The target was the bacterial ribosomal silencing factor RsfS: MTRTKTETTPAPEPLLREEALARFAAAQVADNKGEDVVVLDVRGRSSVADFFVIGQGRSTRHVQGMVDKIQQALEARGARCLGVEGEAEGQWVLLDYDEVVVHLFYEPVRRFYDLEGLWREAPRLDLGTPGGAAAGD

The starting binder was a nanobody, numbered here sequentially along its chain: QVQLVQSGGGLVQAGGSLRLSCAASVRNFSSYSRGWYRQAPGKQRELVADIRSRGRIKYADSGKGRFTISRDNAKNTVYLQMNRLKPEDTAVYYCHAPLSLSELEQAWGQGTQVTVSS

The site on RsfS combined a loop from Gly44 to Asp50, strands carrying Leu82, Glu85, Trp92, Leu94 and Asp96, an acidic turn at Asp98 and Glu99, and a helical stretch around Tyr113. Every structure here was modelled, and every verdict on binding was a prediction drawn from the modelled interface, with nothing measured.

The first mutant changed the nanobody's arginine 54 to tyrosine, in CDR2. The arginine had rested against the target's Leu82 and formed a salt bridge with Asp98, while lying close to the positive Arg80. The mutation yielded a binder predicted to grip the target more firmly than the starting design. The tyrosine kept the Leu82 contact, and the binder's Lys58 gained hydrogen bonds to the target's backbone at Ser46 and Ala49. Relief of the repulsion probably outweighed the lost salt bridge. This mutant became the incumbent, the best design so far and the basis for further mutations.

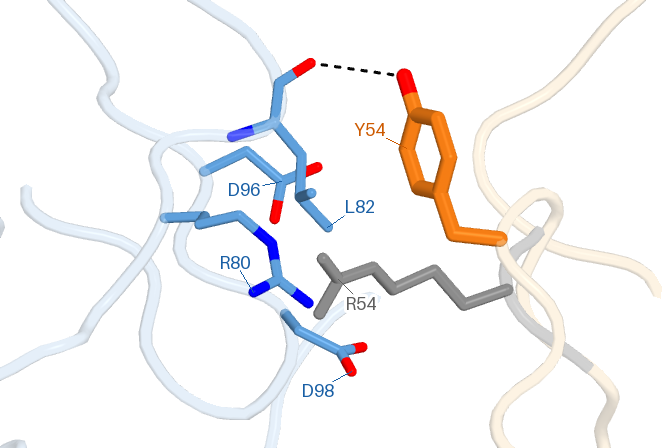
Arginine 54 to tyrosine, with the old side chain gray, the new one orange, and the target's Arg80, Leu82, Asp96 and Asp98 blue. In every panel, a dashed line is a polar contact in that particular model; the text counts only contacts that most of the models share.

Next came serine 30 to asparagine in CDR1, with glutamate 103 to glycine and leucine 104 to methionine in CDR3. Ser30 had no lasting contact, Glu103 hydrogen-bonded to the target's Ser46 and Ser47 and lay against Val48 and Trp119, and Leu104 touched Trp92 and Tyr113. If tested, this mutant would be expected to come out behind the incumbent. The methionine additionally reached the target's Leu115, but neither the asparagine nor the glycine held a contact. Losing the glutamate's bonds may have mattered, though the three effects could not be separated.

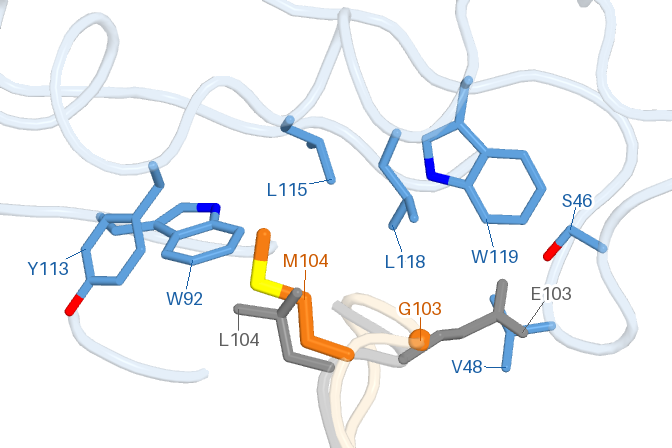
Glutamate 103 to glycine and leucine 104 to methionine, with the target's Ser46, Val48, Trp92, Tyr113 and Leu115.

Another mutant combined tyrosine 32 to tryptophan, serine 100 to leucine and leucine 101 to isoleucine. Tyr32 had hydrogen-bonded to the target's Glu85, Ser100 had grazed Val48 and Glu85, and Leu101 had lain across Glu85, Leu94 and Asp96. The predicted binding call was a large loss. No reliable docked arrangement emerged, so there were no new contacts to read. Added bulk and altered branching might have crowded the area around the target's Glu85.

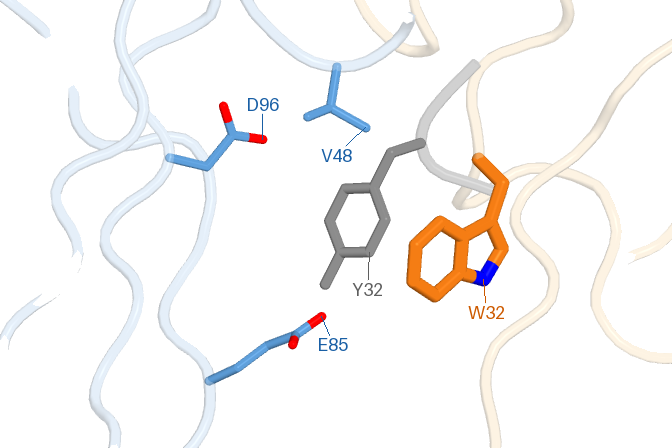
Tyrosine 32 to tryptophan, overlaid on the earlier design's pose, near the target's Val48, Glu85 and Asp96.

Tyrosine 32 to asparagine then altered that CDR1 partner of the target's Glu85 on its own. Here the computed call was that binding went down. The asparagine made no stable contact, and although the binder's Ser30 took up a hydrogen bond to Glu85, its Arg52 lost salt bridges to the target's Asp96 and Asp98. The shorter side chain apparently lacked the tyrosine's reach and packing surface.

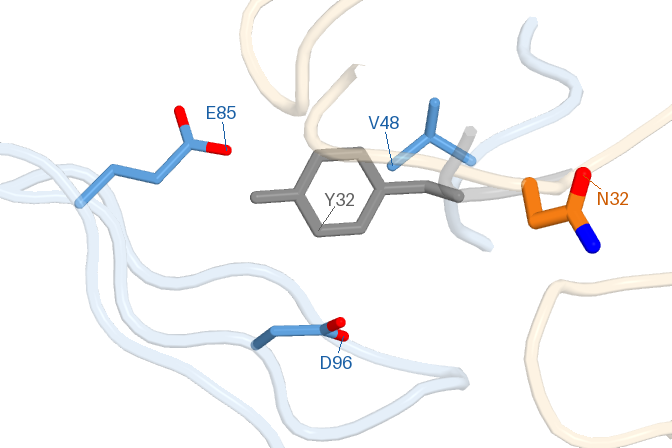
Tyrosine 32 to asparagine, near the target's Val48, Glu85 and Asp96.

Glutamate 103 to glycine was then made alone, removing the side chain that bonded to the target's Ser46 and Ser47. Checked in silico, it looked like a major downgrade. The glycine held no contact, and the binder's Lys58 lost its bond to the backbone of the target's Ser46. In this setting, the glutamate seemed to anchor the serine loop.

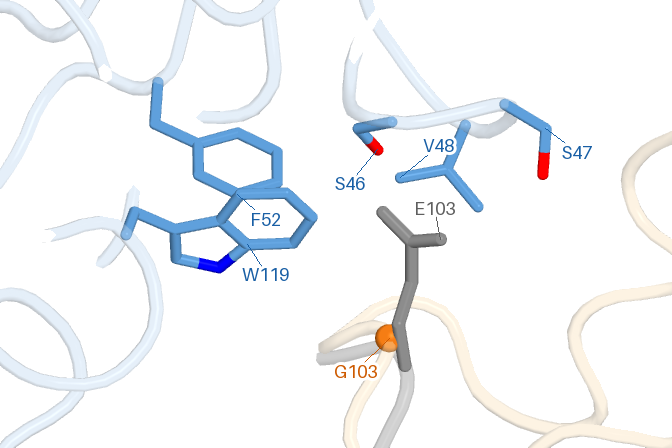
Glutamate 103 to glycine, beside the target's Ser46, Ser47, Val48 and Trp119.

Lysine 58 to asparagine, in CDR2, replaced a residue that paired with the target's Asp50 and bonded to the backbone of Ser46 and Ala49. Compared with the incumbent, it was predicted to roughly preserve affinity. The asparagine only brushed the target's Asp50, so the lysine's bonds were perhaps worth little, as often happens where water competes for them. The incumbent kept its lysine.

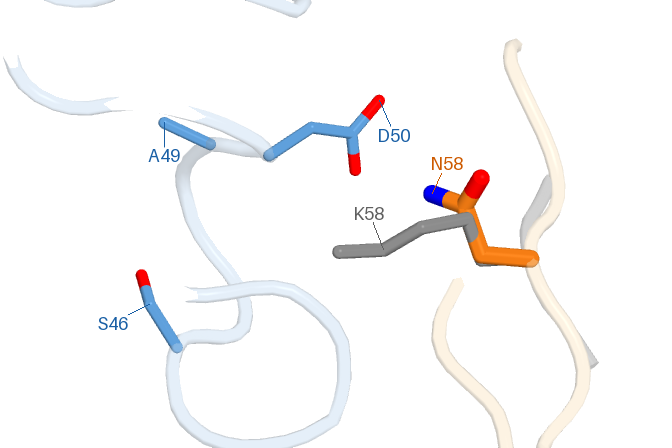
Lysine 58 to asparagine, with the target's Ser46, Ala49 and Asp50.

Serine 53 to lysine changed a CDR2 position that had no steady partner on the target. It yielded a binder modelled as gripping more firmly than the incumbent. The lysine had no steady partner either, but the neighbouring Arg52 shifted its backbone bonds from the target's Val48 and Asp98 to Ser46 and Ser47, giving up a salt bridge to Asp96. The benefit was presumably indirect, through that shift or through attraction to an acidic surface. Lys53 was carried forward.

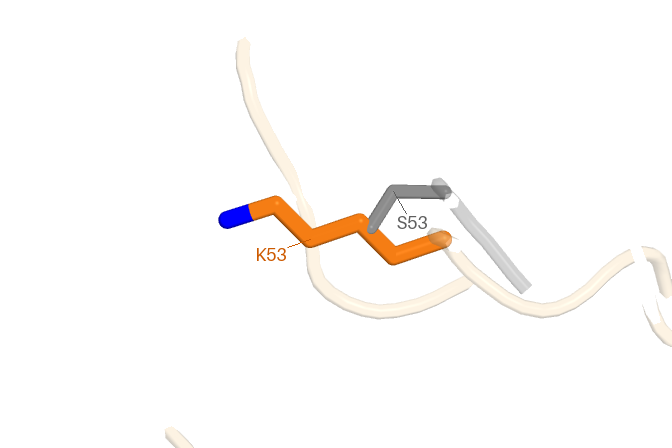
Serine 53 to lysine, with no target residue near enough to draw.

On this new incumbent, glutamate 103 to glycine was tried again, with the glutamate still bonded to the target's Ser46 and Ser47. In a test, the mutant would be expected to fall behind. The glycine again found no partner. The binder's Ser33 gained a hydrogen bond to the target's Ser47, but that was apparently too little compensation.

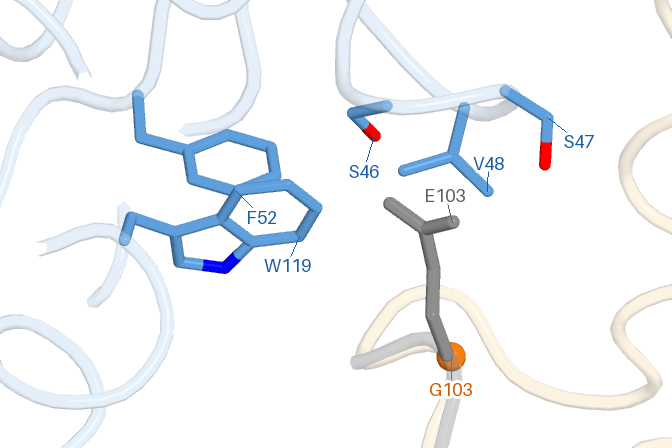
Glutamate 103 to glycine in the Lys53 design, beside the target's Ser46, Ser47, Val48 and Trp119.

The next mutant carried tyrosine 32 to arginine, tyrosine 54 to arginine and proline 98 to aspartate. Tyr32 had touched the target's Val48 and Glu85, Tyr54 had lain on Leu82 and Asp98 while bonding to Asp96, and Pro98, in CDR3, had rested on Val48. The modelled binding call was a heavy loss. Arg32 and Arg54 formed salt bridges with the target's Glu85 and Asp98, respectively, and the new aspartate bonded to Ser47. However, the binder's Ser33 and Arg52 lost their holds on the serine loop's backbone. The new charge pairs likely could not repay those losses and the lost packing on Val48.

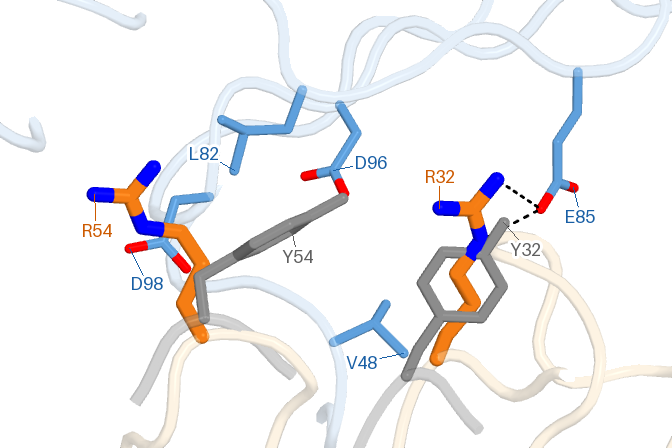
Tyrosines 32 and 54 to arginine, with the target's Val48, Leu82, Glu85, Asp96 and Asp98.

Serine 33 to aspartate replaced a CDR1 residue that hydrogen-bonded to the backbone of the target's Ser47. The prediction here was that binding went sharply down. The aspartate only skimmed the target's Ser47 and Val48, and the binder's Tyr32 let go of Glu85. A larger, negative side chain probably fitted poorly so close to the loop.

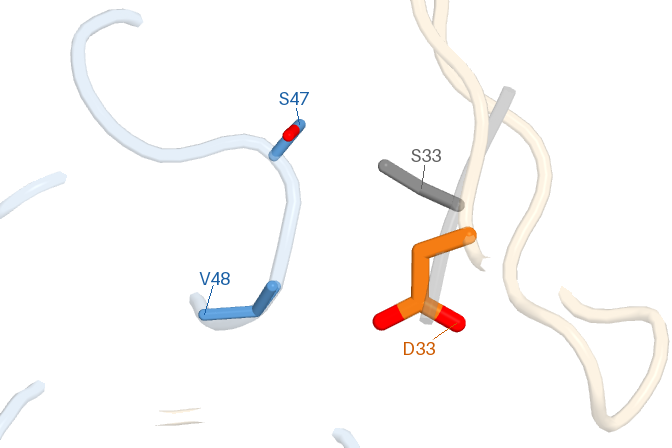
Serine 33 to aspartate, next to the target's Ser47 and Val48.

Then serine 33 to glycine, proline 98 to alanine and glutamate 103 to glycine were made together. All three old residues had met the target's serine loop: Ser33 at Ser47, Pro98 at Val48, and Glu103 at Ser46 through Val48. Checked in silico, this looked like an upgrade. The small replacements made only glancing contacts, but the binder's framework Leu47 now met the target's Gly44, the binder's Asp50 met the target's Ser47, and Tyr54 packed against the target's Asp96. Trimming several side chains may have let the loop settle differently against the nanobody. Since Gly103 alone had twice been unfavorable, the gain seemed to depend on its company. All three mutations entered the incumbent.

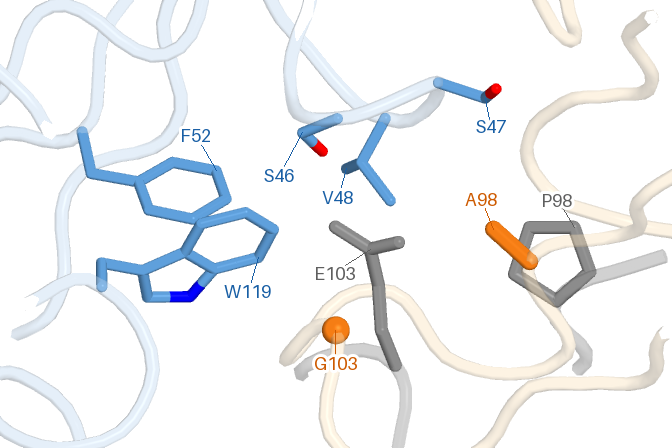
Glutamate 103 to glycine and proline 98 to alanine, with the target's Ser46, Ser47, Val48 and Trp119.

Serine 100 to arginine, glycine 103 to valine and leucine 104 to isoleucine followed in CDR3. Ser100 and Gly103 had only grazed the target, whereas Leu104 had packed against its Trp92 and Tyr113. The combination was predicted to reduce affinity greatly. The arginine reached the target's Leu94 and the valine met Trp92, Leu118 and Trp119, while the isoleucine kept only Tyr113. Branching near the backbone may have strained CDR3, but the contacts did not single out a cause.

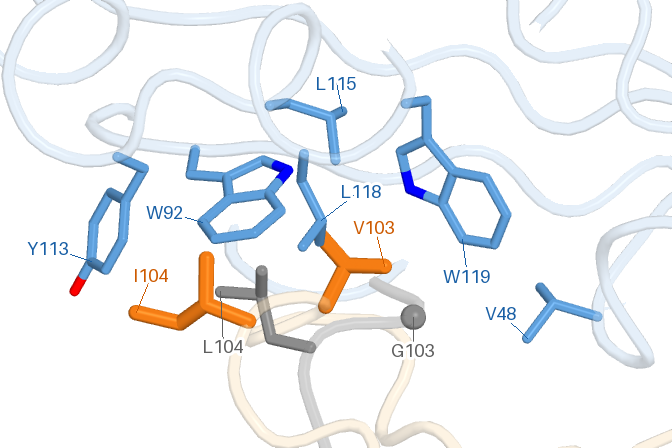
Glycine 103 to valine and leucine 104 to isoleucine, among the target's Trp92, Tyr113, Leu118 and Trp119.

Leucine 101 to alanine shortened a CDR3 side chain that covered the target's Glu85, Leu94, Asp96 and Val101. It yielded a binder expected to grip less firmly than the incumbent. The alanine retained only Leu94, and the binder's Leu104 slipped from the target's Tyr113 toward Leu118. The leucine had probably been filling space that a methyl group could not.

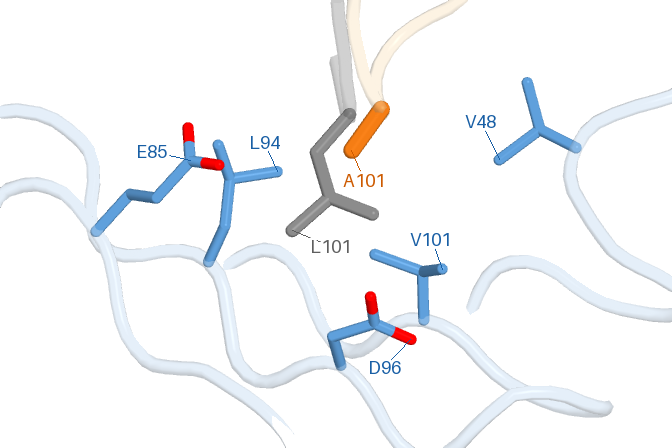
Leucine 101 to alanine, facing the target's Glu85, Leu94, Asp96 and Val101.

Glutamine 106 to threonine changed a CDR3 residue with no regular target contact. If tested, it would be expected to come out about level with the incumbent. The threonine also stayed clear of the target, which plausibly explained the indifference, and it was not kept.

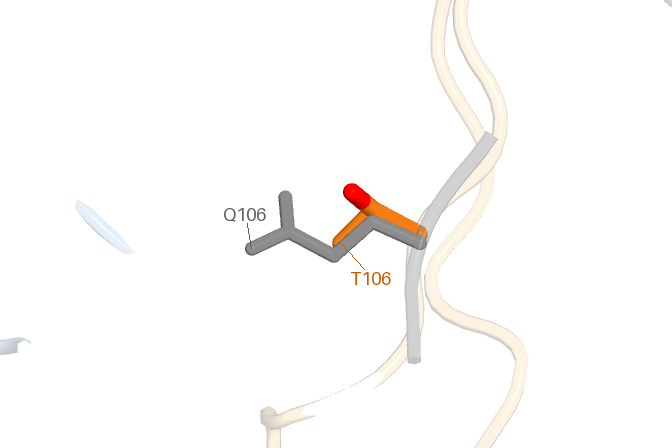
Glutamine 106 to threonine, with no target residue close enough to show.

Serine 102 to phenylalanine enlarged a CDR3 residue that sat against the target's Trp92. The computed binding call was a large loss. The ring touched the target's Trp92 and His103, and its backbone bonded to Trp119. Elsewhere, though, the binder's Leu47 left the target's Gly44, and Arg52 and Tyr54 lost their hydrogen bonds to Ser47 and Asp96. The bulky ring may have levered the rest of the nanobody out of position.

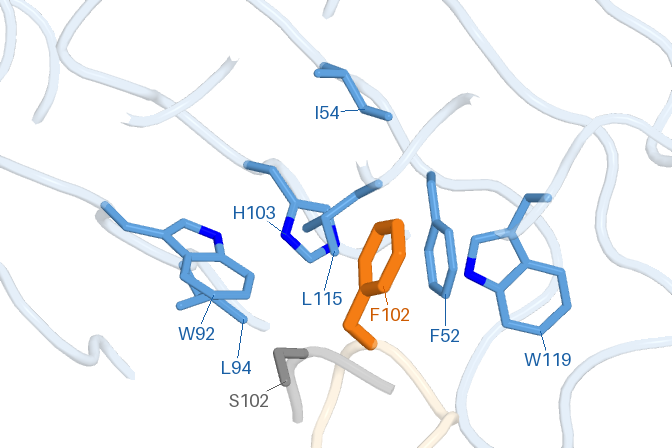
Serine 102 to phenylalanine, among the target's Trp92, Leu94, His103 and Trp119.

Serine 100 to lysine replaced a residue that just brushed the target's Val48. Here the predicted call was that binding stayed about flat. The lysine made the same faint contact, presumably leaving its charge in solvent, and the incumbent stood.

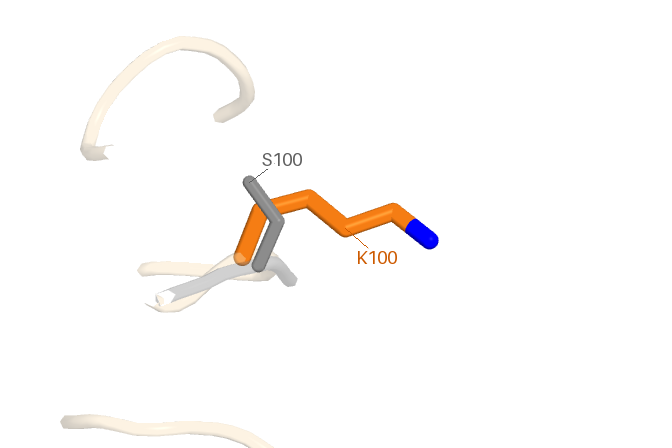
Serine 100 to lysine, with no target residue within drawing range.

The best design overall carried Gly33, Lys53, Tyr54, Ala98 and Gly103, and was predicted to bind far better than the start, with a confidently modelled interface: QVQLVQSGGGLVQAGGSLRLSCAASVRNFSSYGRGWYRQAPGKQRELVADIRKYGRIKYADSGKGRFTISRDNAKNTVYLQMNRLKPEDTAVYYCHAALSLSGLEQAWGQGTQVTVSS

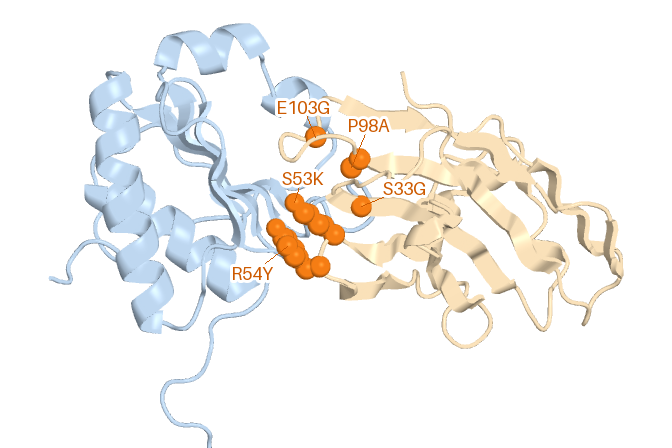
The final complex, with the target pale blue, the binder pale orange, and side chains that differ from the start as orange spheres.

What the predictions favored against RsfS was a close fit more than added charge pairs. In CDR3, they favored a leucine at 101 over the target's Leu94 and Val101, and a small residue at 102 beside Trp92, while the retained Leu104 covered Trp92 and Tyr113. They preferred tyrosines at 32 and 54, bonding to the target's Glu85 and Asp96, and a lysine at 53. The binder's Arg52 and His96 held the target's Ser47, and its Arg52, Arg56 and Lys58 met acidic residues, though Lys58 appeared dispensable. Facing the serine loop, small residues at 33, 98 and 103 were favored as a set, while positions 100 and 106 tolerated the single changes tried. The things to avoid were an aspartate at 33, a bulky ring at 102, shortening Tyr32 or Leu101, and removing Glu103 on its own.